# Fitting a minibinder to a DUF4157 domain-containing protein

The target, a DUF4157 domain-containing protein from a Planctomycetota bacterium: MTRPLLAASLLLLAGCASPHALDERWRPLVEVVERPDLLVSDTTATTLGTRVYVADLDAFLERFPPGSAEQEALLLHEREHAVRQLDAGLGPWLARYLNDRAFMWREEQVGWFLQLKRLQAAGRPLFPQVIARTLANYRNLDGGMVSEAEALAWVQAVLAGAWTPEDPSG

The starting binder, 78 residues long: VEEFSDELQDLILELFILVKKYAADESDDDDDDDEKKTVREKLTEFLEELEEQAKDDSSGSKDLRAIVKVIEKVLKKR

The two are predicted to dock like this:
Amino acid sequence: MTRPLLAASLLLLAGCASPHALDERWRPLVEVVERPDLLVSDTTATTLGTRVYVADLDAFLERFPPGSAEQEALLLHEREHAVRQLDAGLGPWLARYLNDRAFMWREEQVGWFLQLKRLQAAGRPLFPQVIARTLANYRNLDGGMVSEAEALAWVQAVLAGAWTPEDPSG
Amino acid sequence: VEEFSDELQDLILELFILVKKYAADESDDDDDDDEKKTVREKLTEFLEELEEQAKDDSSGSKDLRAIVKVIEKVLKKR
């Protein structure tokens, strides 16, 4: 019911190249939307519901070209956020993500796990200390999400196959 | 699972960005108190606007109220 109407709505959004910038198989759940006026400049992507917002689409495509393992890995990460947001309800999910650093860390672990394993499977170079520093820069209203040391230990465990997402049935 | 209207999603995105700017509590600058006050004021005004829309809007109002209540509690502590 909503997909054909969403395509028409995208024409009203000034026809950004967002849907055409991605492999077609990634469009069933999420869309990429350029919003330079509302995003913090250091944020690569922000997912709310069925949309992934990027501040600068050209810069995004330079870092994550269509068809690359890098784009696929990022989209696996962001789609997982979208799925979990839609399952939990966008409002409740955001309230926890913005106010509970442990929840933020768990949600980002699920997304980053998918991204890292996809890059690892593609043989792409991975730099655990750089990734850990990126994770340690995450903050919300509860403070910093994770320390660089804890993030590094986690990244190394993921790449060694020693960590997988826990079942969230609790 | 329910979807927000495009207008509500834009407001939620703006809220998300304002919260992240406020939470960016790292200021090595000498006088960040005025800058934090300005962001806090903008956030407070935006929350009041969202709360009024939640009263009048039947779609998505529960989720919007949940977000507003959490952030208002945090702002009171800080």
């Amino acid at each position: 019911m909503t997909r054909p109407l969403l395509a028409a709505s995208l024409l009203l959004l000034a026809g950004c190249a967002s849907p055409h910038a991605l492999d077609e198989r990634w469009r069933p759940l999420v869309e990429v939307v350029e919003r330079p006026d509302l995003l913090v400049s250091d944020t690569t992507a922000t997912t709310l519901g069925t949309r992934v917002y990027v501040a600068d689409l050209d810069a995004f495509l330079e870092r994550f070209p269509p068809g690359s393992a890098e784009q696929e890995a990022l989209l696996l990460h962001e789609r997982e956020h979208a799925v979990r947001q839609l399952d939990a309800g966008l409002g409740p999910w955001l309230a926890r993500y913005l106010n509970d650093r442990a929840f933020m860390w768990r949600e980002e672990q699920v997304g980053w796990f998918l991204q890292l394993k996809r890059l690892q499977a593609a043989g792409r170079p991975l730099f655990p200390q750089v990734i850990a520093r990126t994770l340690a820069n995450y903050r919300n209203l509860d403070g910093g999400m994770v320390s660089e040391a804890e993030a590094l230990a986690w990244v190394q465990a993921v790449l060694a196959g020693a960590w997988t997402p826990e079942d969230p049935s609790g | 699972v329910e979807e927000f209207s495009d207008e509500l999603q834009d407001l939620i995105l703006e809220l998300f960005i304002l919260v992240k700017k406020y939470a960016a509590d790292e200021s090595d600058d000498d006088d960040d108190d005025d800058e934090k006050k300005t962001v806090r004021e903008k956030l407070t005004e935006f929350l009041e606007e969202l709360e009024e829309q939640a009263k009048d809007d039947s779609s998505g109002s529960k989720d919007l109220r949940a977000i507003v209540k959490v952030i208002e509690k945090v702002l009171k502590k800080r």

The target's site spans a helical region (Leu86 to Asn99), strand residues (Thr46, Leu48, Arg51, Tyr53) and loops, including Arg35 to Val40 and Arg139 to Leu141. All structures and binding changes here are computed predictions, not measurements.

Each design makes replacements in the parent, the best binder so far. The first parent has no reliably modelled pose.

## Design 1

Problem: How does p.Leu13Gln + p.Glu14Leu + p.Glu26Trp fare against the parent?

Solution: It is predicted to fare worse. All three positions lie in helix 1, but neither binder docks convincingly, so contacts offer no explanation. The parent stays.

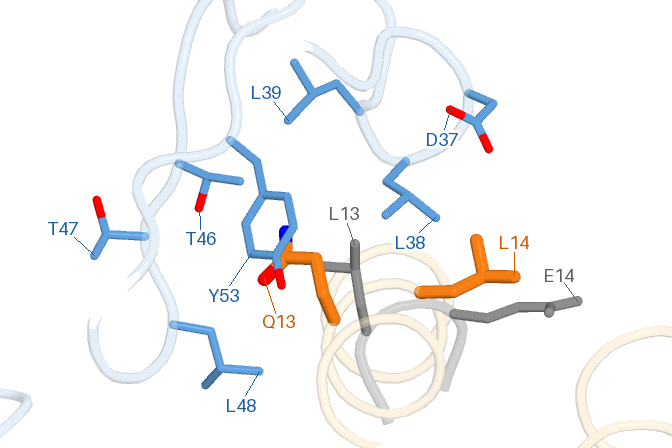
p.Leu13Gln and p.Glu14Leu near the target's Leu38, Leu48 and Tyr53, with old side chains gray, new ones orange and target residues blue. Throughout, dashed lines are the polar contacts of just the one model drawn; the text counts only contacts that most of the models share.

## Design 2

Problem: What does p.Glu49Gln do to the strength of the complex?

Solution: Nothing notable is predicted. Removing this charge from helix 2 leaves the pose unresolved, and the parent stays.

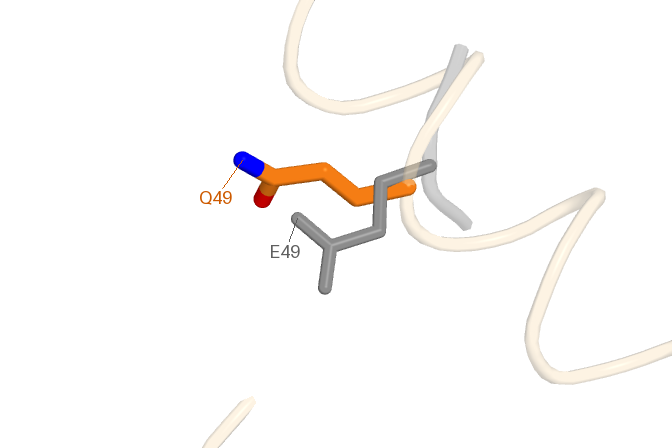
p.Glu49Gln, with no target residue close enough to draw.

## Design 3

Problem: Would p.Ile67Leu strengthen the binder's grip?

Solution: No, predicted binding stays roughly level. The new leucine in helix 3 does settle against the target's Leu94, but the replacement is not kept.

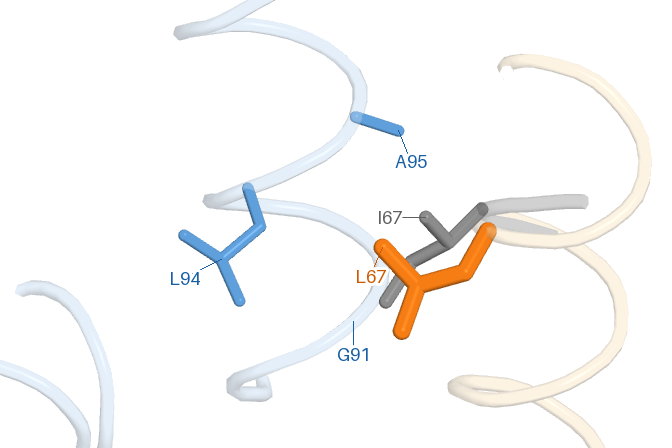
p.Ile67Leu beside the target's Gly91, Leu94 and Ala95.

## Design 4

Problem: How does p.Asp25Leu + p.Asp63Ala compare with the parent?

Solution: It fares better in the model and becomes the parent. A pose emerges, although neither Leu25 (helix 1) nor Ala63 (helix 3) consistently touches the target. The benefit may be indirect, since both residues favor helices more than aspartate does.

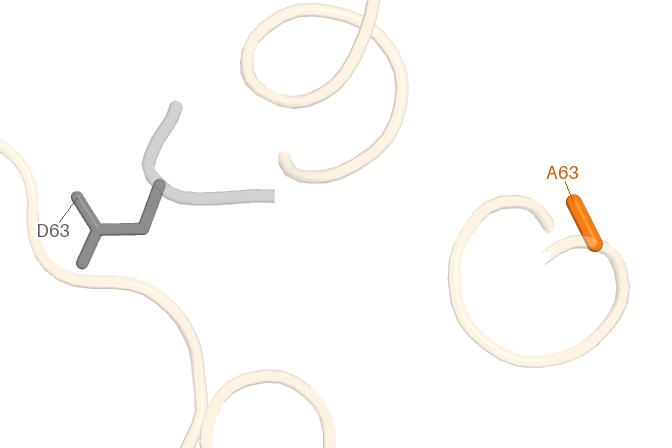
p.Asp63Ala, with the old binder laid onto the new pose and no target residue close enough to draw.

## Design 5

Problem: What does p.Asp10Asn + p.Leu13Gly + p.Phe16Tyr do to the complex?

Solution: It greatly weakens predicted binding, and the parent stays. In the parent's helix 1, Asp10 forms a salt bridge with the target's Arg35, Leu13 rests on Arg35, Leu38, Leu48 and Tyr53, and Phe16 nestles among Thr46, Leu48, Leu94, Tyr97 and Leu98. The variant has no dependable pose. Losing a charge, removing a side chain or adding a hydroxyl to a greasy pocket could each contribute.

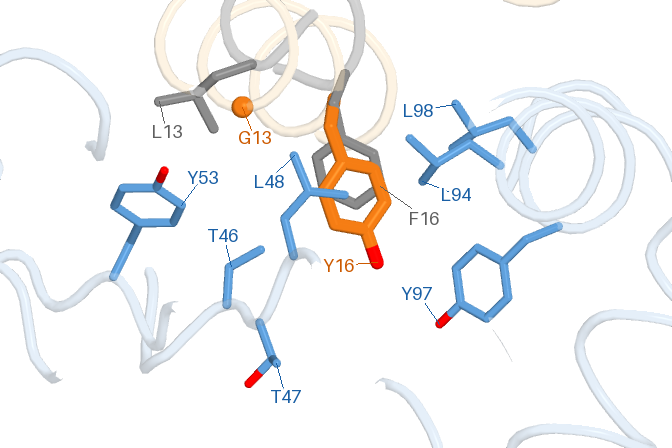
p.Phe16Tyr and p.Leu13Gly near the target's Leu48, Tyr53, Leu94, Tyr97 and Leu98.

## Design 6

Problem: Would p.Asp6Arg + p.Arg40Asp + p.Leu47Phe tighten the grip?

Solution: No, the predicted grip is far weaker, and the parent stays. Asp6 in helix 1 had paired with the target's Arg51, which arginine would likely repel. In helix 2, Arg40 had hydrogen-bonded to the target's Asn99, and Leu47 had lain against Gly91, Leu94 and Ala95. The pose dissolves, with no single cause isolated.

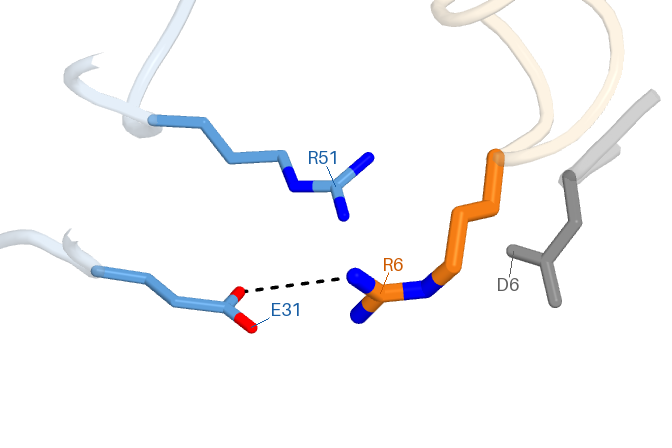
p.Asp6Arg with the target's Glu31 and Arg51.

## Design 7

Problem: How does p.Phe4Tyr + p.Ala63Asp + p.Ile67Leu fare?

Solution: It is predicted to fare better and becomes the parent. The pose shifts: Leu67 now meets the target's Leu94 and Ala95, and the restored Asp63 touches Pro92. In the binder's opening loop, Tyr4 keeps phenylalanine's contact with the target's Leu90.

Binder residues Lys20, Ser27 and Val74 reach the target's Leu98, Arg139 and Leu141 respectively, while Arg40 releases Asn99. Leucine 67 made little difference alone, so its value may depend on context.

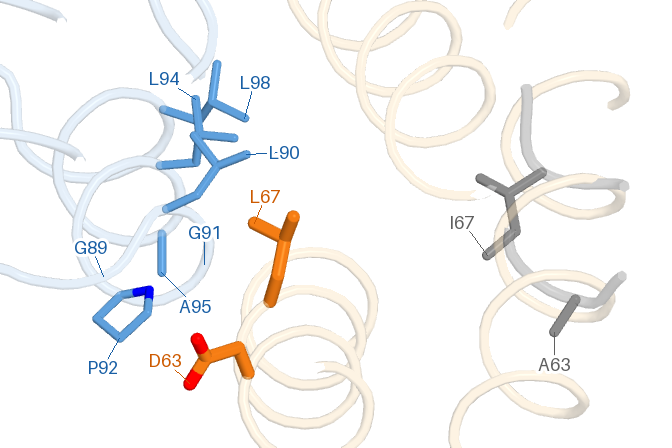
p.Ile67Leu and p.Ala63Asp near the target's Pro92, Leu94 and Ala95, with the old binder laid onto the new pose.

## Design 8

Problem: What does p.Leu67Lys + p.Arg78Ala do to the strength of the complex?

Solution: It weakens it sharply in the model, so the parent stays. Lys67 loses leucine's hold on the target's Leu94 and Ala95, the terminal residue no longer grazes Leu141, and the pose moves. A charge probably suits that nonpolar patch poorly, though the replacements are not separated.

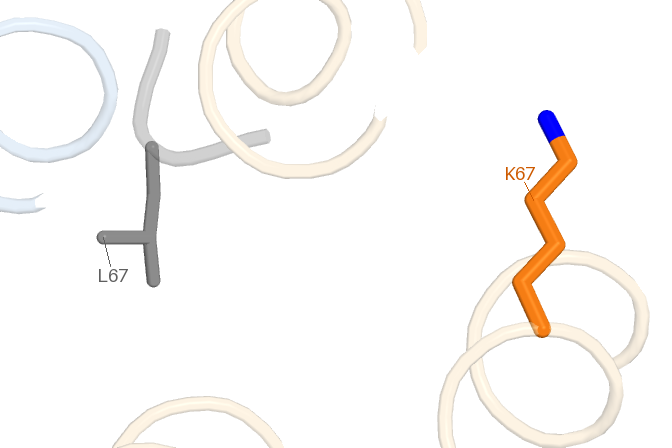
p.Leu67Lys, with the old binder laid onto the new pose and no target residue close enough to draw.

## Design 9

Problem: Would p.Gln9Leu + p.Lys73Glu strengthen the grip?

Solution: Yes, predicted binding strengthens, and both carry forward. In helix 1, Gln9 hydrogen-bonded to the target's Tyr53 and the backbone of Leu48. Leu9 instead leans on Arg51, perhaps using the greasy stem of that side chain. Position 73 in helix 3 has no lasting target contact either way.

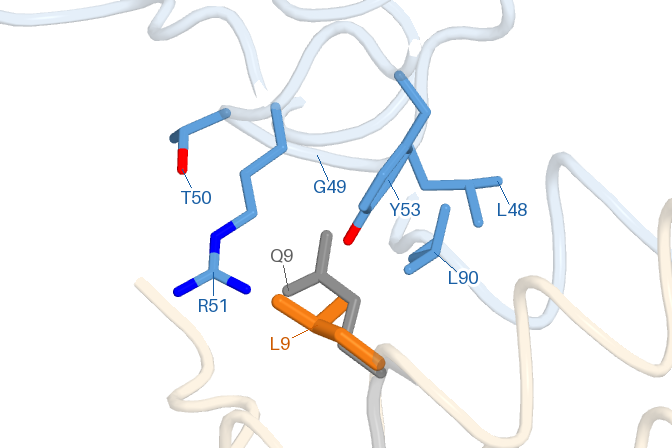
p.Gln9Leu beside the target's Leu48, Arg51 and Tyr53.

## Design 10

Problem: How does p.Ser27Trp + p.Arg78Tyr compare with the parent?

Solution: It fares much worse in the prediction and is dropped. Trp27 in helix 1 adds contacts with the target's Arg139 and Gly143, but Tyr78 loses arginine's hydrogen bond to the backbone of Leu141. That loss, or tryptophan's bulk, may outweigh the added packing.

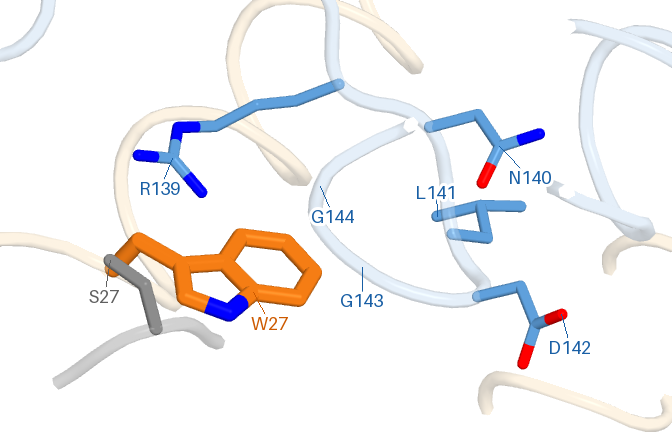
p.Ser27Trp beside the target's loop from Arg139 to Gly144.

## Design 11

Problem: What does p.Val74Leu do to the complex?

Solution: It greatly weakens modelled binding, and valine stays. Both side chains contact the target's Asn99 and Leu141 from helix 3. The binder's Ala23 also trades a backbone hydrogen bond to the target's Arg139 for contact with Leu141. The contacts explain little, but leucine may be too long here.

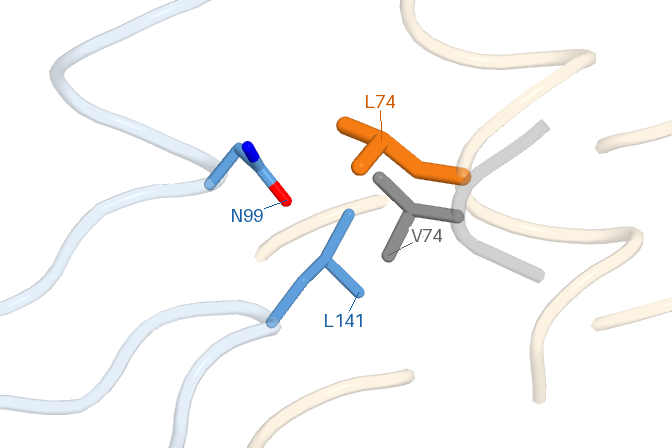
p.Val74Leu beside the target's Asn99 and Leu141.

## Design 12

Problem: Would p.Asp63Ser tighten the grip?

Solution: No, it weakens the predicted grip, and aspartate stays. Asp63 rests against the target's Gly91, whereas Ser63 hydrogen-bonds to that residue's backbone. The binder's Ser27 also gains a hydrogen bond to the target's Arg139. These gains leave the decline unexplained.

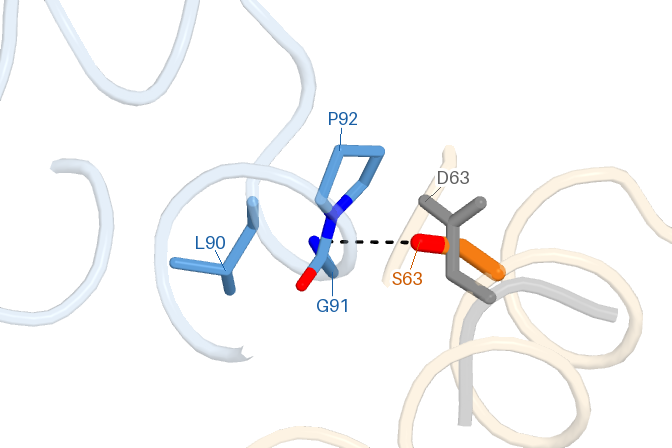
p.Asp63Ser near the target's Leu90, Gly91 and Pro92.

## Design 13

Problem: How does p.Glu14Gln fare against the parent?

Solution: It is predicted to fare better and becomes the parent. Both side chains touch the target's Leu38 from helix 1, but a neutral amide may sit more comfortably near that leucine and the acidic Asp37. Among other adjustments, the binder's Val70 reaches the target's Asn99. Ala23 makes the same trade as in design 11, so that trade alone cannot account for both outcomes.

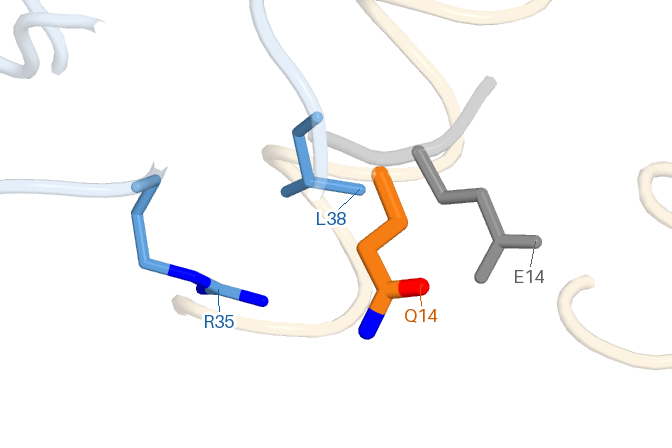
p.Glu14Gln with the target's Arg35 and Leu38.

## Design 14

Problem: What does p.Glu7Ile + p.Ser27Ala do to the strength of the complex?

Solution: The model shows nothing notable, and the parent stays. Position 7 in helix 1 makes no stable target contact before or after. Ala27 touches the target's Arg139 as serine does, suggesting the hydroxyl is dispensable.

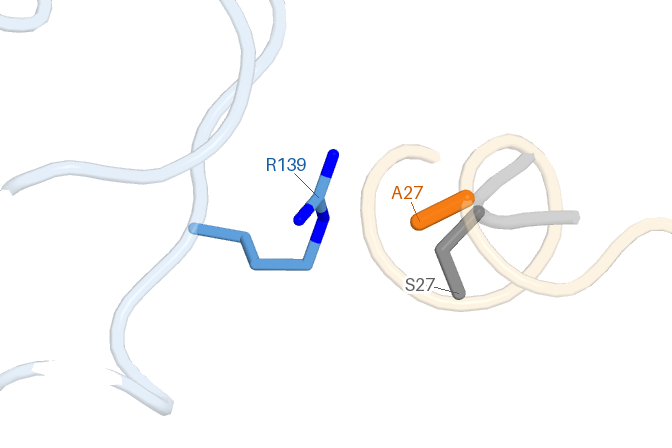
p.Ser27Ala beside the target's Arg139.

## Design 15

Problem: Would p.Leu9Gln + p.Phe16Met + p.Asp63His strengthen the grip?

Solution: No, predicted binding is much weaker, and the parent stays. Gln9 only brushes the target's Leu48 and Arg51, where leucine packed. Met16 reaches Leu48 but loses phenylalanine's contacts with Tyr97 and Leu98. His63 touches Pro92, giving up the hydrogen bond aspartate now makes to the backbone of Gly91. A flexible methionine may fill the pocket less well than a ring, but all three could matter.

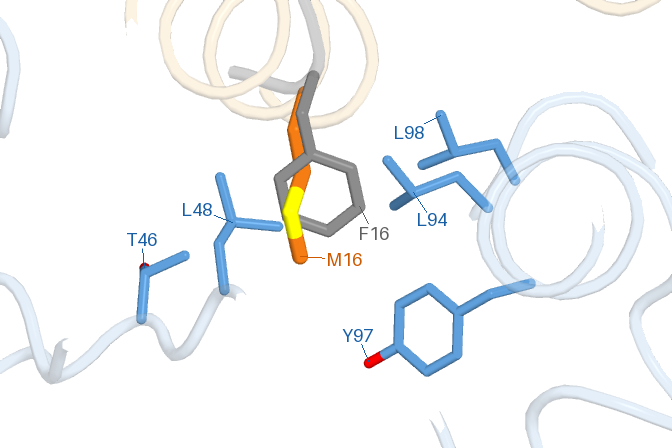
p.Phe16Met among the target's Thr46, Leu48, Leu94, Tyr97 and Leu98.

## Design 16

Problem: How does p.Ile17Val + p.Val19Thr compare with the parent?

Solution: It fares better in the model, and both helix 1 replacements are kept. Val17 retains contact with the target's Leu38 and Leu39 and adds Val40, while Thr19 keeps valine's contacts with Leu98 and Leu141. The binder's Ile12 reaches the target's Leu48, and Gln14 leaves Leu38 to hydrogen-bond with Asp37. The smaller residue at 17 may let the helix seat more snugly.

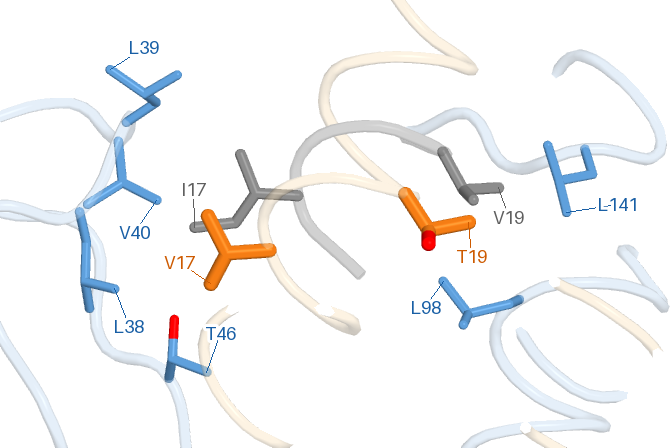
p.Ile17Val and p.Val19Thr near the target's Leu38, Leu39, Val40, Leu98 and Leu141.

## What the target wants

Design 16 is the best overall, with a confidently modelled interface and far better predicted binding than the start: VEEYSDELLDLILQLFVLTKKYAALESDDDDDDDEKKTVREKLTEFLEELEEQAKDDSSGSKDLRALVKVIEEVLKKR

It carries p.Phe4Tyr + p.Gln9Leu + p.Glu14Gln + p.Ile17Val + p.Val19Thr + p.Asp25Leu + p.Ile67Leu + p.Lys73Glu.

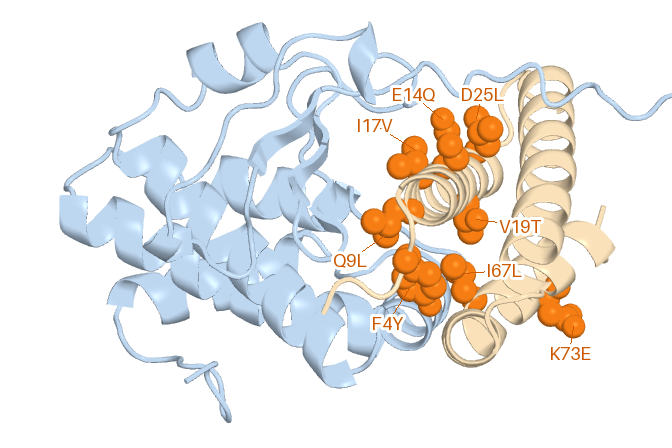
The final complex, with the target pale blue, the binder pale orange and side chains that differ from the start as orange spheres.

The predictions favor a nonpolar face on helix 1: Phe16 in the target's pocket around Leu48, Leu94, Tyr97 and Leu98, flanked by Ile12, Leu13 and a compact Val17. Polar partners line its edge, with Asp10 facing the target's Arg35 and a neutral Gln14 facing Asp37. The binder's small Thr19, Ala23 and Ser27 meet the target's 139–141 loop, and an aromatic residue at 4 covers its Leu90.

On helix 3, the predictions favor Asp63 by the target's Gly91, Leu67 against Leu94 and Ala95, Val70 against Ala95 and Asn99, and Val74 against Leu141.

The clearest things to avoid, each tested alone, are leucine at 74, serine at 63 and a return to glutamate at 14. Combined replacements also caution against shrinking Leu13, replacing Phe16, or putting charge at 67 or bulk at 27. Extra contacts alone do not guarantee better predicted binding.